Antibody variants against translation initiation factor 1A

An arginine on a helix of the target sits amid aromatic and acidic side chains from the starting antibody. The target is translation initiation factor 1A from Thermoprotei, and the binder is an antibody Fv. All structures and binding effects here are computed rather than measured, and may be mistaken.

Target sequence: MSKKEEGSRNEFPRPDESSVVCVVEKILGGDHFIAKCSDGKKRLTRIPGRLRRKMWIKERDVVLVAPWDMQSDTKADLLYKYSNNEVRKLVQEKLIPPELLEGA

Starting design: VH: QVQLVQSGAEVKKPGASVKVSCKASGYTFTSYVIHWVRQAPGQGLEWMGWINPYNLNTNYAQKVQGRVTMTADTSTSTAYMDLRSLRSDDTAVYYCARQDPDSGIVVWGQGTTVTVSS VL: DIVMTQTPLSLSVTPGQPASISCKSSQSVLLRNGFDFLYWYLQKPGQPPQLLIYEASNRFSGVPDRFSGSGSGTDFTLKISRVEAEDVGIYYCMQDLKDPVTFGQGTKVEIK

The predicted pose of the binder on its target:
């Protein structure tokens, strides 16, 4: 078993310039939900067809979304759903404020 | 082996500034948050702030807000803490420490003694 | 700010006897459904702090099994089942759920 270099943490996606971490605030039915995001914005978020087979989204889930090019403050596509352990790592890496997660 | 090596002791007068360095080795510098923590003589640990070398974001303790700047040079894998307008109650050992993803703050530098006296 | 309160602040222990240190946080340090952002450190004289326990109850690598942590939410305990001479120093609890990161006042453990 080869040893990975210390600091290799690419097991799950992190937010970057085109993606933001959010909490699912309200499920709207169909393939849509309202996301409250770490940048302070709420977005109507669509679950893309490629994710609908395995992605069960619930209120209070923590997700990575891609804001749309148009209406980027209000619209996004779902990219990824984080596990509880991955959320802990995001907090420890200072990639989301823990205040985003309060009440959950 | 993961290691944080800090710059040497400093003696300063009130009103001066100090810049402490923290050289990281043995890991990918941009993947881990660096905290700065100080300890006045005979006293407990006081958190000063953190820097994330991935995106260069910082957050500072209220007590030092406005007097501290934390920076990182990714080309040299070195974090810096610059504390300005020094007062005698800034006399302390200053530590840098790395945030590990699974276990909290684990790797600490050896400490840098800063003495502020007239 | 989350205030971390340790008791006792000083503890004198006969070698081989147990020791127990309490840490109470002014707000819950539990994230959602299972992760307490609560840590125990030992600072030996002249050294930086060293991690003993993370997530309230997990021993860090290389820490002897005589150290154990328990508790959740706001009330936490560190136990040393049999204190040894090398365990002398100041013990701190810490939370890193919310900024500012805060430490307890410390508990000095001595051998009598």
């Amino acid at each position: 078993m080869s040893k990975k270099e210390e600091g290799s943490r690419n097991e799950f996606p992190r937010p970057d310039e085109s993606s933001v971490v959010c909490v699912v605030e309200k499920i709207l039915g169909g393939d849509h939900f309202i996301a409250k995001c770490s940048d302070g914005k709420k977005r109507l978020t669509r679950i893309p067809g490629r994710l609908r087979r395995k992605m069960w989204i619930k209120e209070r889930d923590v997700v990575l979304v891609a804001p749309w090019d148009m209406q980027s403050d209000t619209k996004a596509d779902l990219l990824y759903k984080y596990s509880n352990n991955e959320v802990r790592k995001l907090v420890q890496e200072k990639l989301i404020p823990p205040e985003l997660l309060e009440g959950a | 082996q993961v290691q944080l090596v800090q710059s040497g002791a400093e003696v300063k007068k009130p009103g001066a500034s100090v810049k402490v360095s923290c050289k990281a080795s043995g890991y990918t510098f941009t993947s881990y948050v660096i905290h700065w923590v100080r300890q006045a003589p005979g006293q407990g640990l006081e958190w000063m702030g953190w820097i994330n070398p991935y995106n260069l974001n910082t957050n500072y303790a209220q007590k030092v807000q406005g007097r501290v700047t934390m920076t990182a040079d990714t080309s040299t894998s070195t974090a810096y803490m610059d504390l300005r307008s020094l007062r005698s109650d800034d006399t302390a050992v200053y530590y840098c420490a790395r945030q590990d993803p699974d276990s909290g703050i684990v790797v600490w530098g050896q400490g840098t003694t800063v003495t502020v006296s007239s | 700010d989350i205030v971390m309160t340790q008791t006792p602040l000083s503890l004198s222990v006969t070698p081989g006897q147990p020791a127990s240190i309490s840490c109470k946080s002014s707000q819950s340090v539990l994230l959602r459904n299972g992760f307490d952002f609560l840590y125990w450190y030992l600072q030996k004289p002249g050294q930086p702090p060293q991690l003993l326990i993370y997530e309230a109850s997990n021993r860090f690598s290389g820490v002897p099994d005589r150290f154990s942590g328990s508790g959740s939410g706001t009330d936490f305990t560190l136990k040393i089942s049999r204190v040894e001479a090398e365990d002398v120093g100041i013990y701190y609890c810490m939370q890193d759920l919310k900024d500012p990161v805060t430490f307890g006042q410390g508990t000095k453990v001595e051998i009598k």

Binder residues are marked HC (heavy chain) or LC (light chain), and unmarked residues, such as that arginine, R88, belong to the target. Numbering is sequential along each chain. Each variant is made from the incumbent, the best design so far.

Problem 1. LC F35->R replaces a CDR-L1 ring lying against target N84, N85 and R88, while LC L97->I changes a CDR-L3 residue that grazes V91 and P98. Is there any binding benefit?

Solution. None. The pair is a large predicted liability, and the starting design stays. The complex cannot be modelled reliably, so the new contacts are unknown. Trading a ring for a positive charge beside R88 is a plausible cause, but neither edit is tested alone.

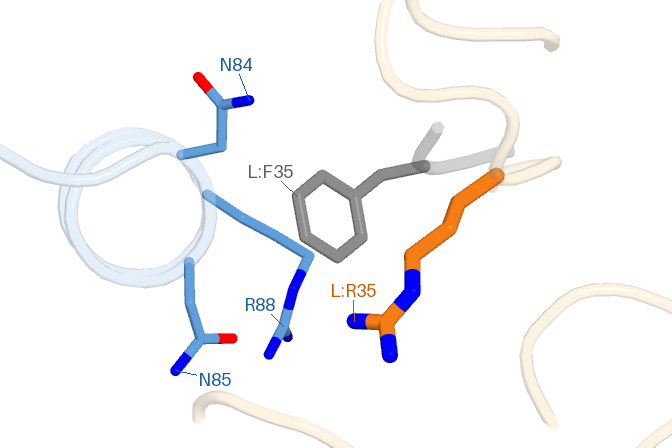
LC F35->R, with the old side chain gray, the new one orange, and target N84, N85 and R88 blue. These views use one predicted model apiece and draw its polar contacts as dashes; only those that persist from model to model count as bonds in the text.

Problem 2. HC G26 in CDR-H1 has no lasting target contact. Does HC G26->R bring about stronger binding than the incumbent's?

Solution. No; predicted binding about matches it, and the edit is dropped. The arginine only brushes target E5, probably too loosely for the opposite charges to matter.

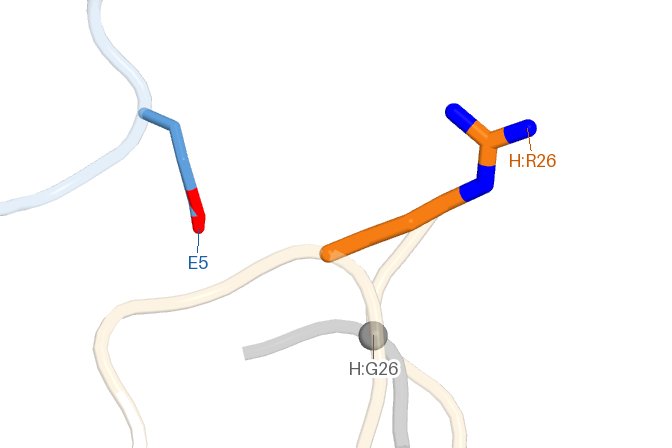
HC G26->R with target E5.

Problem 3. LC G34 in CDR-L1 also lacks a steady contact. Is binding worse or better with LC G34->E?

Solution. Better, by prediction, and this variant becomes the incumbent. The glutamate hydrogen-bonds to target N84, and LC R32 gains a hydrogen bond to the same residue. An asparagine can both donate and accept such bonds, which may explain the gain. Replacing a flexible glycine may also steady the loop.

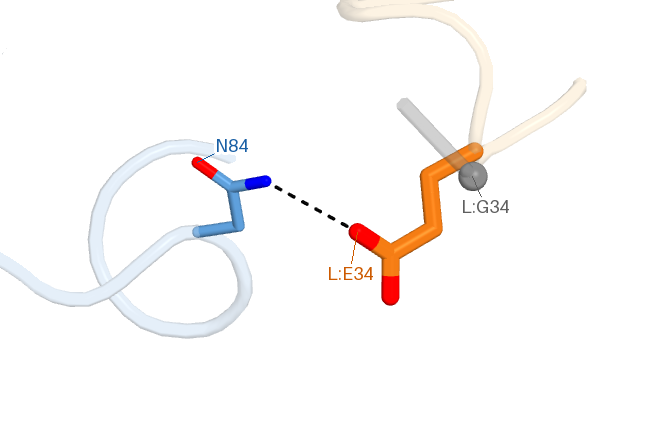
LC G34->E with target N84.

Problem 4. LC E34->S shortens that partner of N84, and HC R98->N changes a CDR-H3 residue with no steady contact. If these were the only differences from the incumbent, would binding remain the same?

Solution. Yes, it is predicted to stay about the same, and neither edit is kept. The serine just reaches N84, while HC N98 stays off the target. Unless the edits offset each other, having a side chain at LC 34 may matter as much as the glutamate's hydrogen bond.

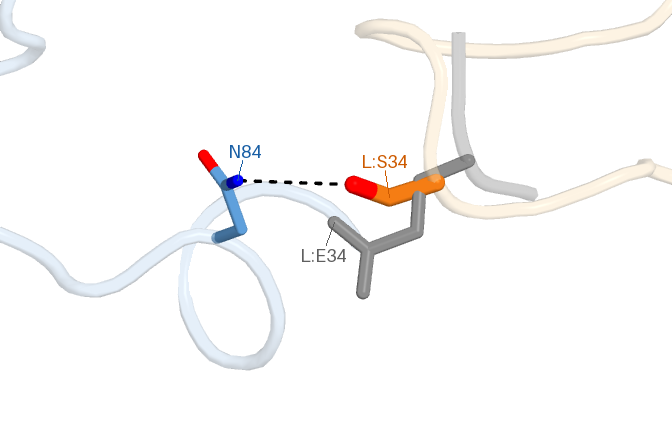
LC E34->S with target N84.

Problem 5. In CDR-L1, LC L31 rests against target R88 and L101, and LC F35 against N84, N85 and R88. Say whether LC L31->K with LC F35->Y hurts or helps binding.

Solution. It hurts predicted binding badly, and the incumbent stands. No dependable bound arrangement emerges. The lysine may be repelled by R88, or the added hydroxyl may crowd the helix, but the effects cannot be separated.

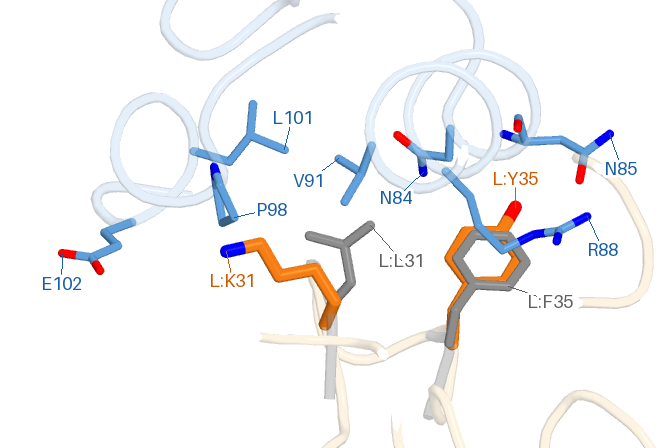
LC F35->Y and LC L31->K with target residues including N84, N85, R88 and L101.

Problem 6. LC K98 in CDR-L3 forms a salt bridge with target E102. What is the effect of LC K98->I on binding?

Solution. Negative, as computed, so the lysine stays. Isoleucine finds no steady contact. Elsewhere LC R32 settles against N84, and HC Y32 loses a hydrogen bond to the E6 backbone. That bond also disappears in variant 4 without evident cost, making the missing charge pair the likelier cause.

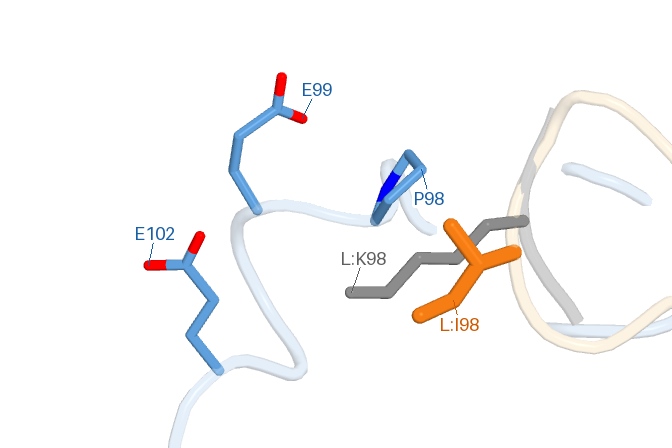
LC K98->I with target P98, E99 and E102.

Problem 7. LC D96 in CDR-L3 lightly touches target Q92 and K94. Is there any binding benefit from LC D96->N?

Solution. Yes, a predicted benefit, and the edit is carried forward. The asparagine itself only grazes K94. Elsewhere HC Y54 gains a hydrogen bond to the P15 backbone and packing against L95, while LC L31 trades L101 for V91. HC Y32 and HC P101 lose hydrogen bonds to E6 and R88, respectively. A neutral amide may be easier to bury than a carboxylate, though the local contacts do not settle the reason.

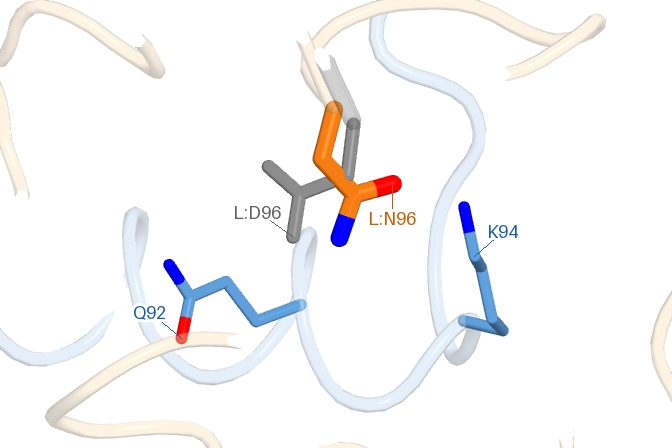
LC D96->N with target Q92 and K94.

Problem 8. HC Y32 in CDR-H1 skims target G7, and LC Y39 in CDR-L1 hydrogen-bonds to Q92. Does HC Y32->T with LC Y39->W bring about stronger binding than the incumbent's?

Solution. No; modelled binding is about level, and both tyrosines stay. The threonine has no steady contact, the tryptophan merely brushes Q92, and HC P101 loses its packing against E93. Neither tyrosine appears essential.

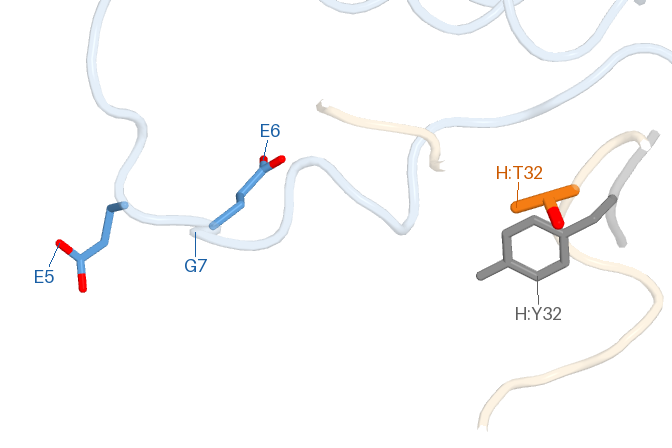
HC Y32->T with target E5, E6 and G7.

Problem 9. HC Y32->H alone replaces the tyrosine that skims G7. Is binding worse or better?

Solution. Neither; the prediction is essentially unchanged, as is the incumbent. Histidine makes no lasting contact, and HC P101 again leaves E93. The light touch on the target's N-terminal stretch seems to contribute little.

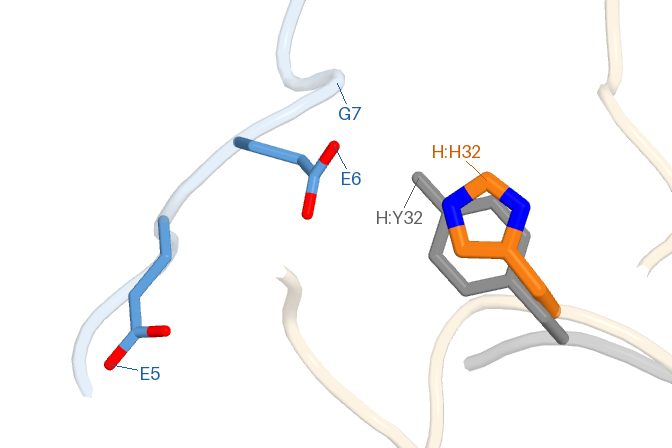
HC Y32->H with target E5, E6 and G7.

Problem 10. In CDR-H3, HC S103 grazes target Q92 and HC V106 has no steady contact. If HC S103->Y and HC V106->D were the only differences from the incumbent, would binding remain the same?

Solution. No, it is predicted to increase, and both edits join the incumbent. Neither new side chain holds a target contact. HC Q99 exchanges packing against Q92 for a hydrogen bond to its backbone, while packing is lost between LC L31 and V91 and between LC E55 and R88. The gain may come indirectly from the loop's shape, and neither edit can be credited alone.

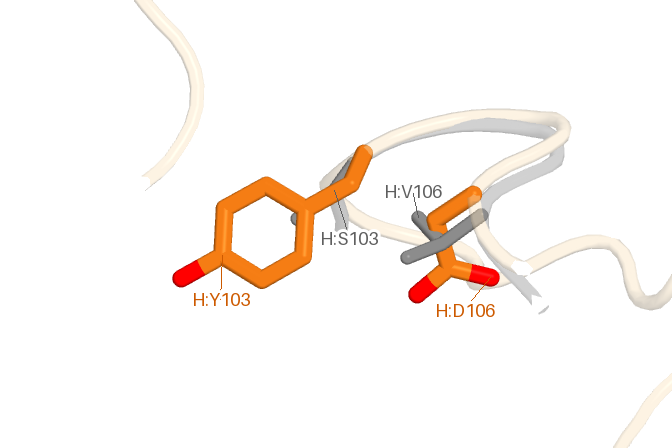
HC S103->Y and HC V106->D, with no target residue near enough to draw.

Problem 11. LC Y39 still hydrogen-bonds to target Q92. Say whether LC Y39->T hurts or helps binding.

Solution. Neither, by prediction, and the edit is set aside. Threonine falls short of the target, and LC L31 regains V91. Together with variant 8, this suggests that the tyrosine's hydrogen bond is dispensable.

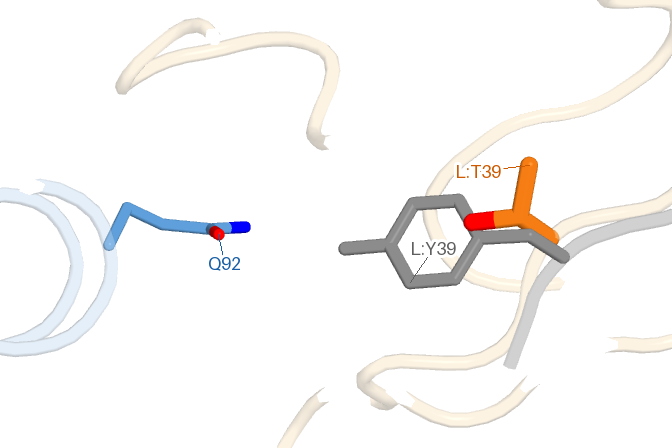
LC Y39->T with target Q92.

Problem 12. LC L97 makes only glancing contact with target V91 and P98. What is the effect of LC L97->W on binding?

Solution. Neutral, as modelled, so leucine stays. Tryptophan packs against both residues, and LC K98 gains contact with P98. However, LC R32 loses V87, LC F37 loses V91, and LC Y39 loses its bond to Q92. The larger ring seems to gain contact at its neighbours' expense.

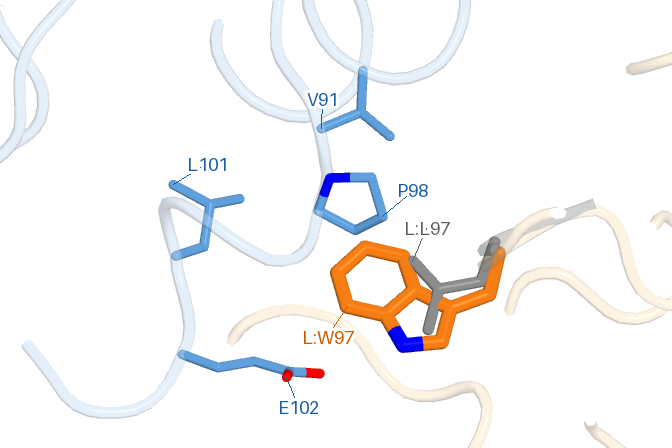
LC L97->W with target V91, P98, L101 and E102.

Problem 13. LC F37 in CDR-L1 lies against target R88, V91 and Q92. Is there any binding benefit from LC F37->Y?

Solution. None. It is a predicted liability and is not kept. Tyrosine still meets V91 and Q92, but replaces packing against R88 with a hydrogen bond to its backbone. Among other shifts, LC L31 moves from R88 to L101, LC R32 leaves V87, and LC Y39 loses its bond to Q92. Making room for the hydroxyl probably disturbs a close fit, which new hydrogen bonds, including those from HC S31 and HC P101, do not repay.

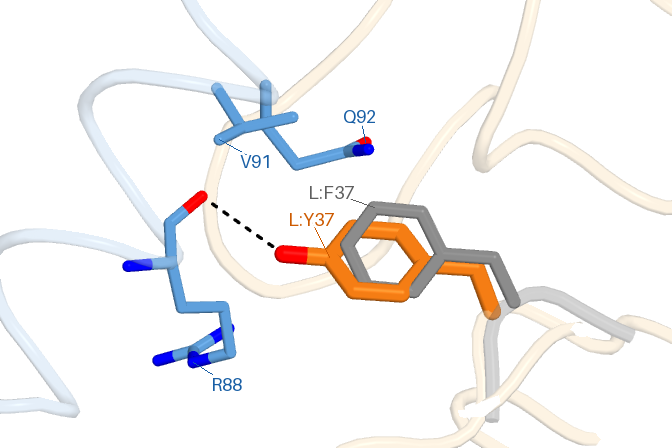
LC F37->Y with target R88, V91 and Q92.

Problem 14. HC D102 in CDR-H3 forms salt bridges with target R88 and K89. Does HC D102->F bring about stronger binding than the incumbent's?

Solution. No, predicted binding weakens, and the aspartate stays. Phenylalanine leans on K4 and R88, while HC Y54 loses L95. Nonpolar contact appears to be a poor substitute for an acid facing these adjacent positive charges.

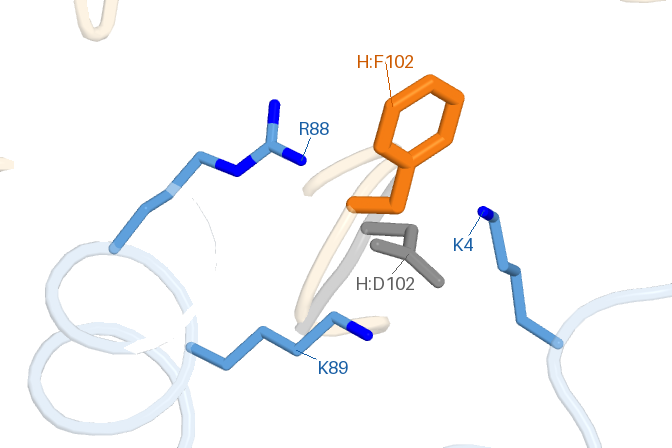
HC D102->F with target K4, R88 and K89.

Problem 15. LC E55 in CDR-L2 also forms a salt bridge with target R88. Is binding worse or better with LC E55->R?

Solution. Neither; computed binding is about unchanged, and the incumbent remains. The new arginine lies against R88 despite their like charges. Hydrogen bonds involving backbone atoms appear between HC S31 and G7, HC P101 and R88, and LC N96 and Q92, while HC Q99, LC L31 and LC R32 lose contacts. These changes may cancel, or this salt bridge may simply be worth little.

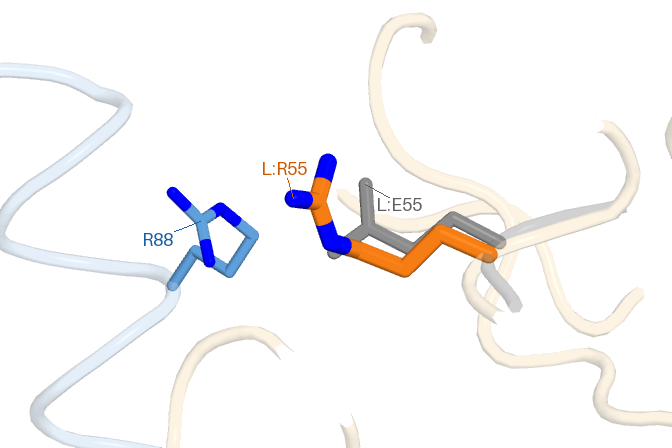
LC E55->R with target R88.

The best design overall is variant 10, carrying LC G34->E, LC D96->N, HC S103->Y and HC V106->D. Its predicted binding is far better than the starting design's, and its interface is modelled with confidence.

Final design: VH: QVQLVQSGAEVKKPGASVKVSCKASGYTFTSYVIHWVRQAPGQGLEWMGWINPYNLNTNYAQKVQGRVTMTADTSTSTAYMDLRSLRSDDTAVYYCARQDPDYGIDVWGQGTTVTVSS VL: DIVMTQTPLSLSVTPGQPASISCKSSQSVLLRNEFDFLYWYLQKPGQPPQLLIYEASNRFSGVPDRFSGSGSGTDFTLKISRVEAEDVGIYYCMQNLKDPVTFGQGTKVEIK

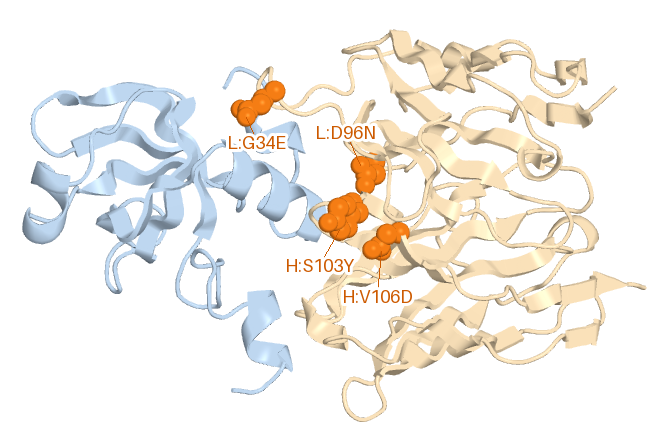
The whole final complex, with the target pale blue, the binder pale orange, and side chains that differ from the start as orange spheres.

The predictions favor a binder that covers the target helix from N84 to E93 with close packing and well-placed charges. Single edits support an acid at HC 102 facing R88 and K89, a positive side chain at LC 98 facing E102, and phenylalanine at LC 37 against R88, V91 and Q92. Leucine at LC 31 and phenylalanine at LC 35 also look worth keeping, although that evidence comes from paired edits. HC V33, HC W50, HC N52 and LC D99 engage E93 and K94 but are untested.

The predictions also favor a polar side chain over glycine at LC 34 near N84, a neutral amide at LC 96, and HC Y103 together with HC D106. They are largely indifferent to the substitutions tried at HC 26, HC 32, LC 39 and LC 55, and to extra bulk at LC 97. They argue against exchanging the charges at HC 102 or LC 98 for hydrophobic side chains, and against adding hydroxyls or positive charges to the nonpolar CDR-L1 residues around R88.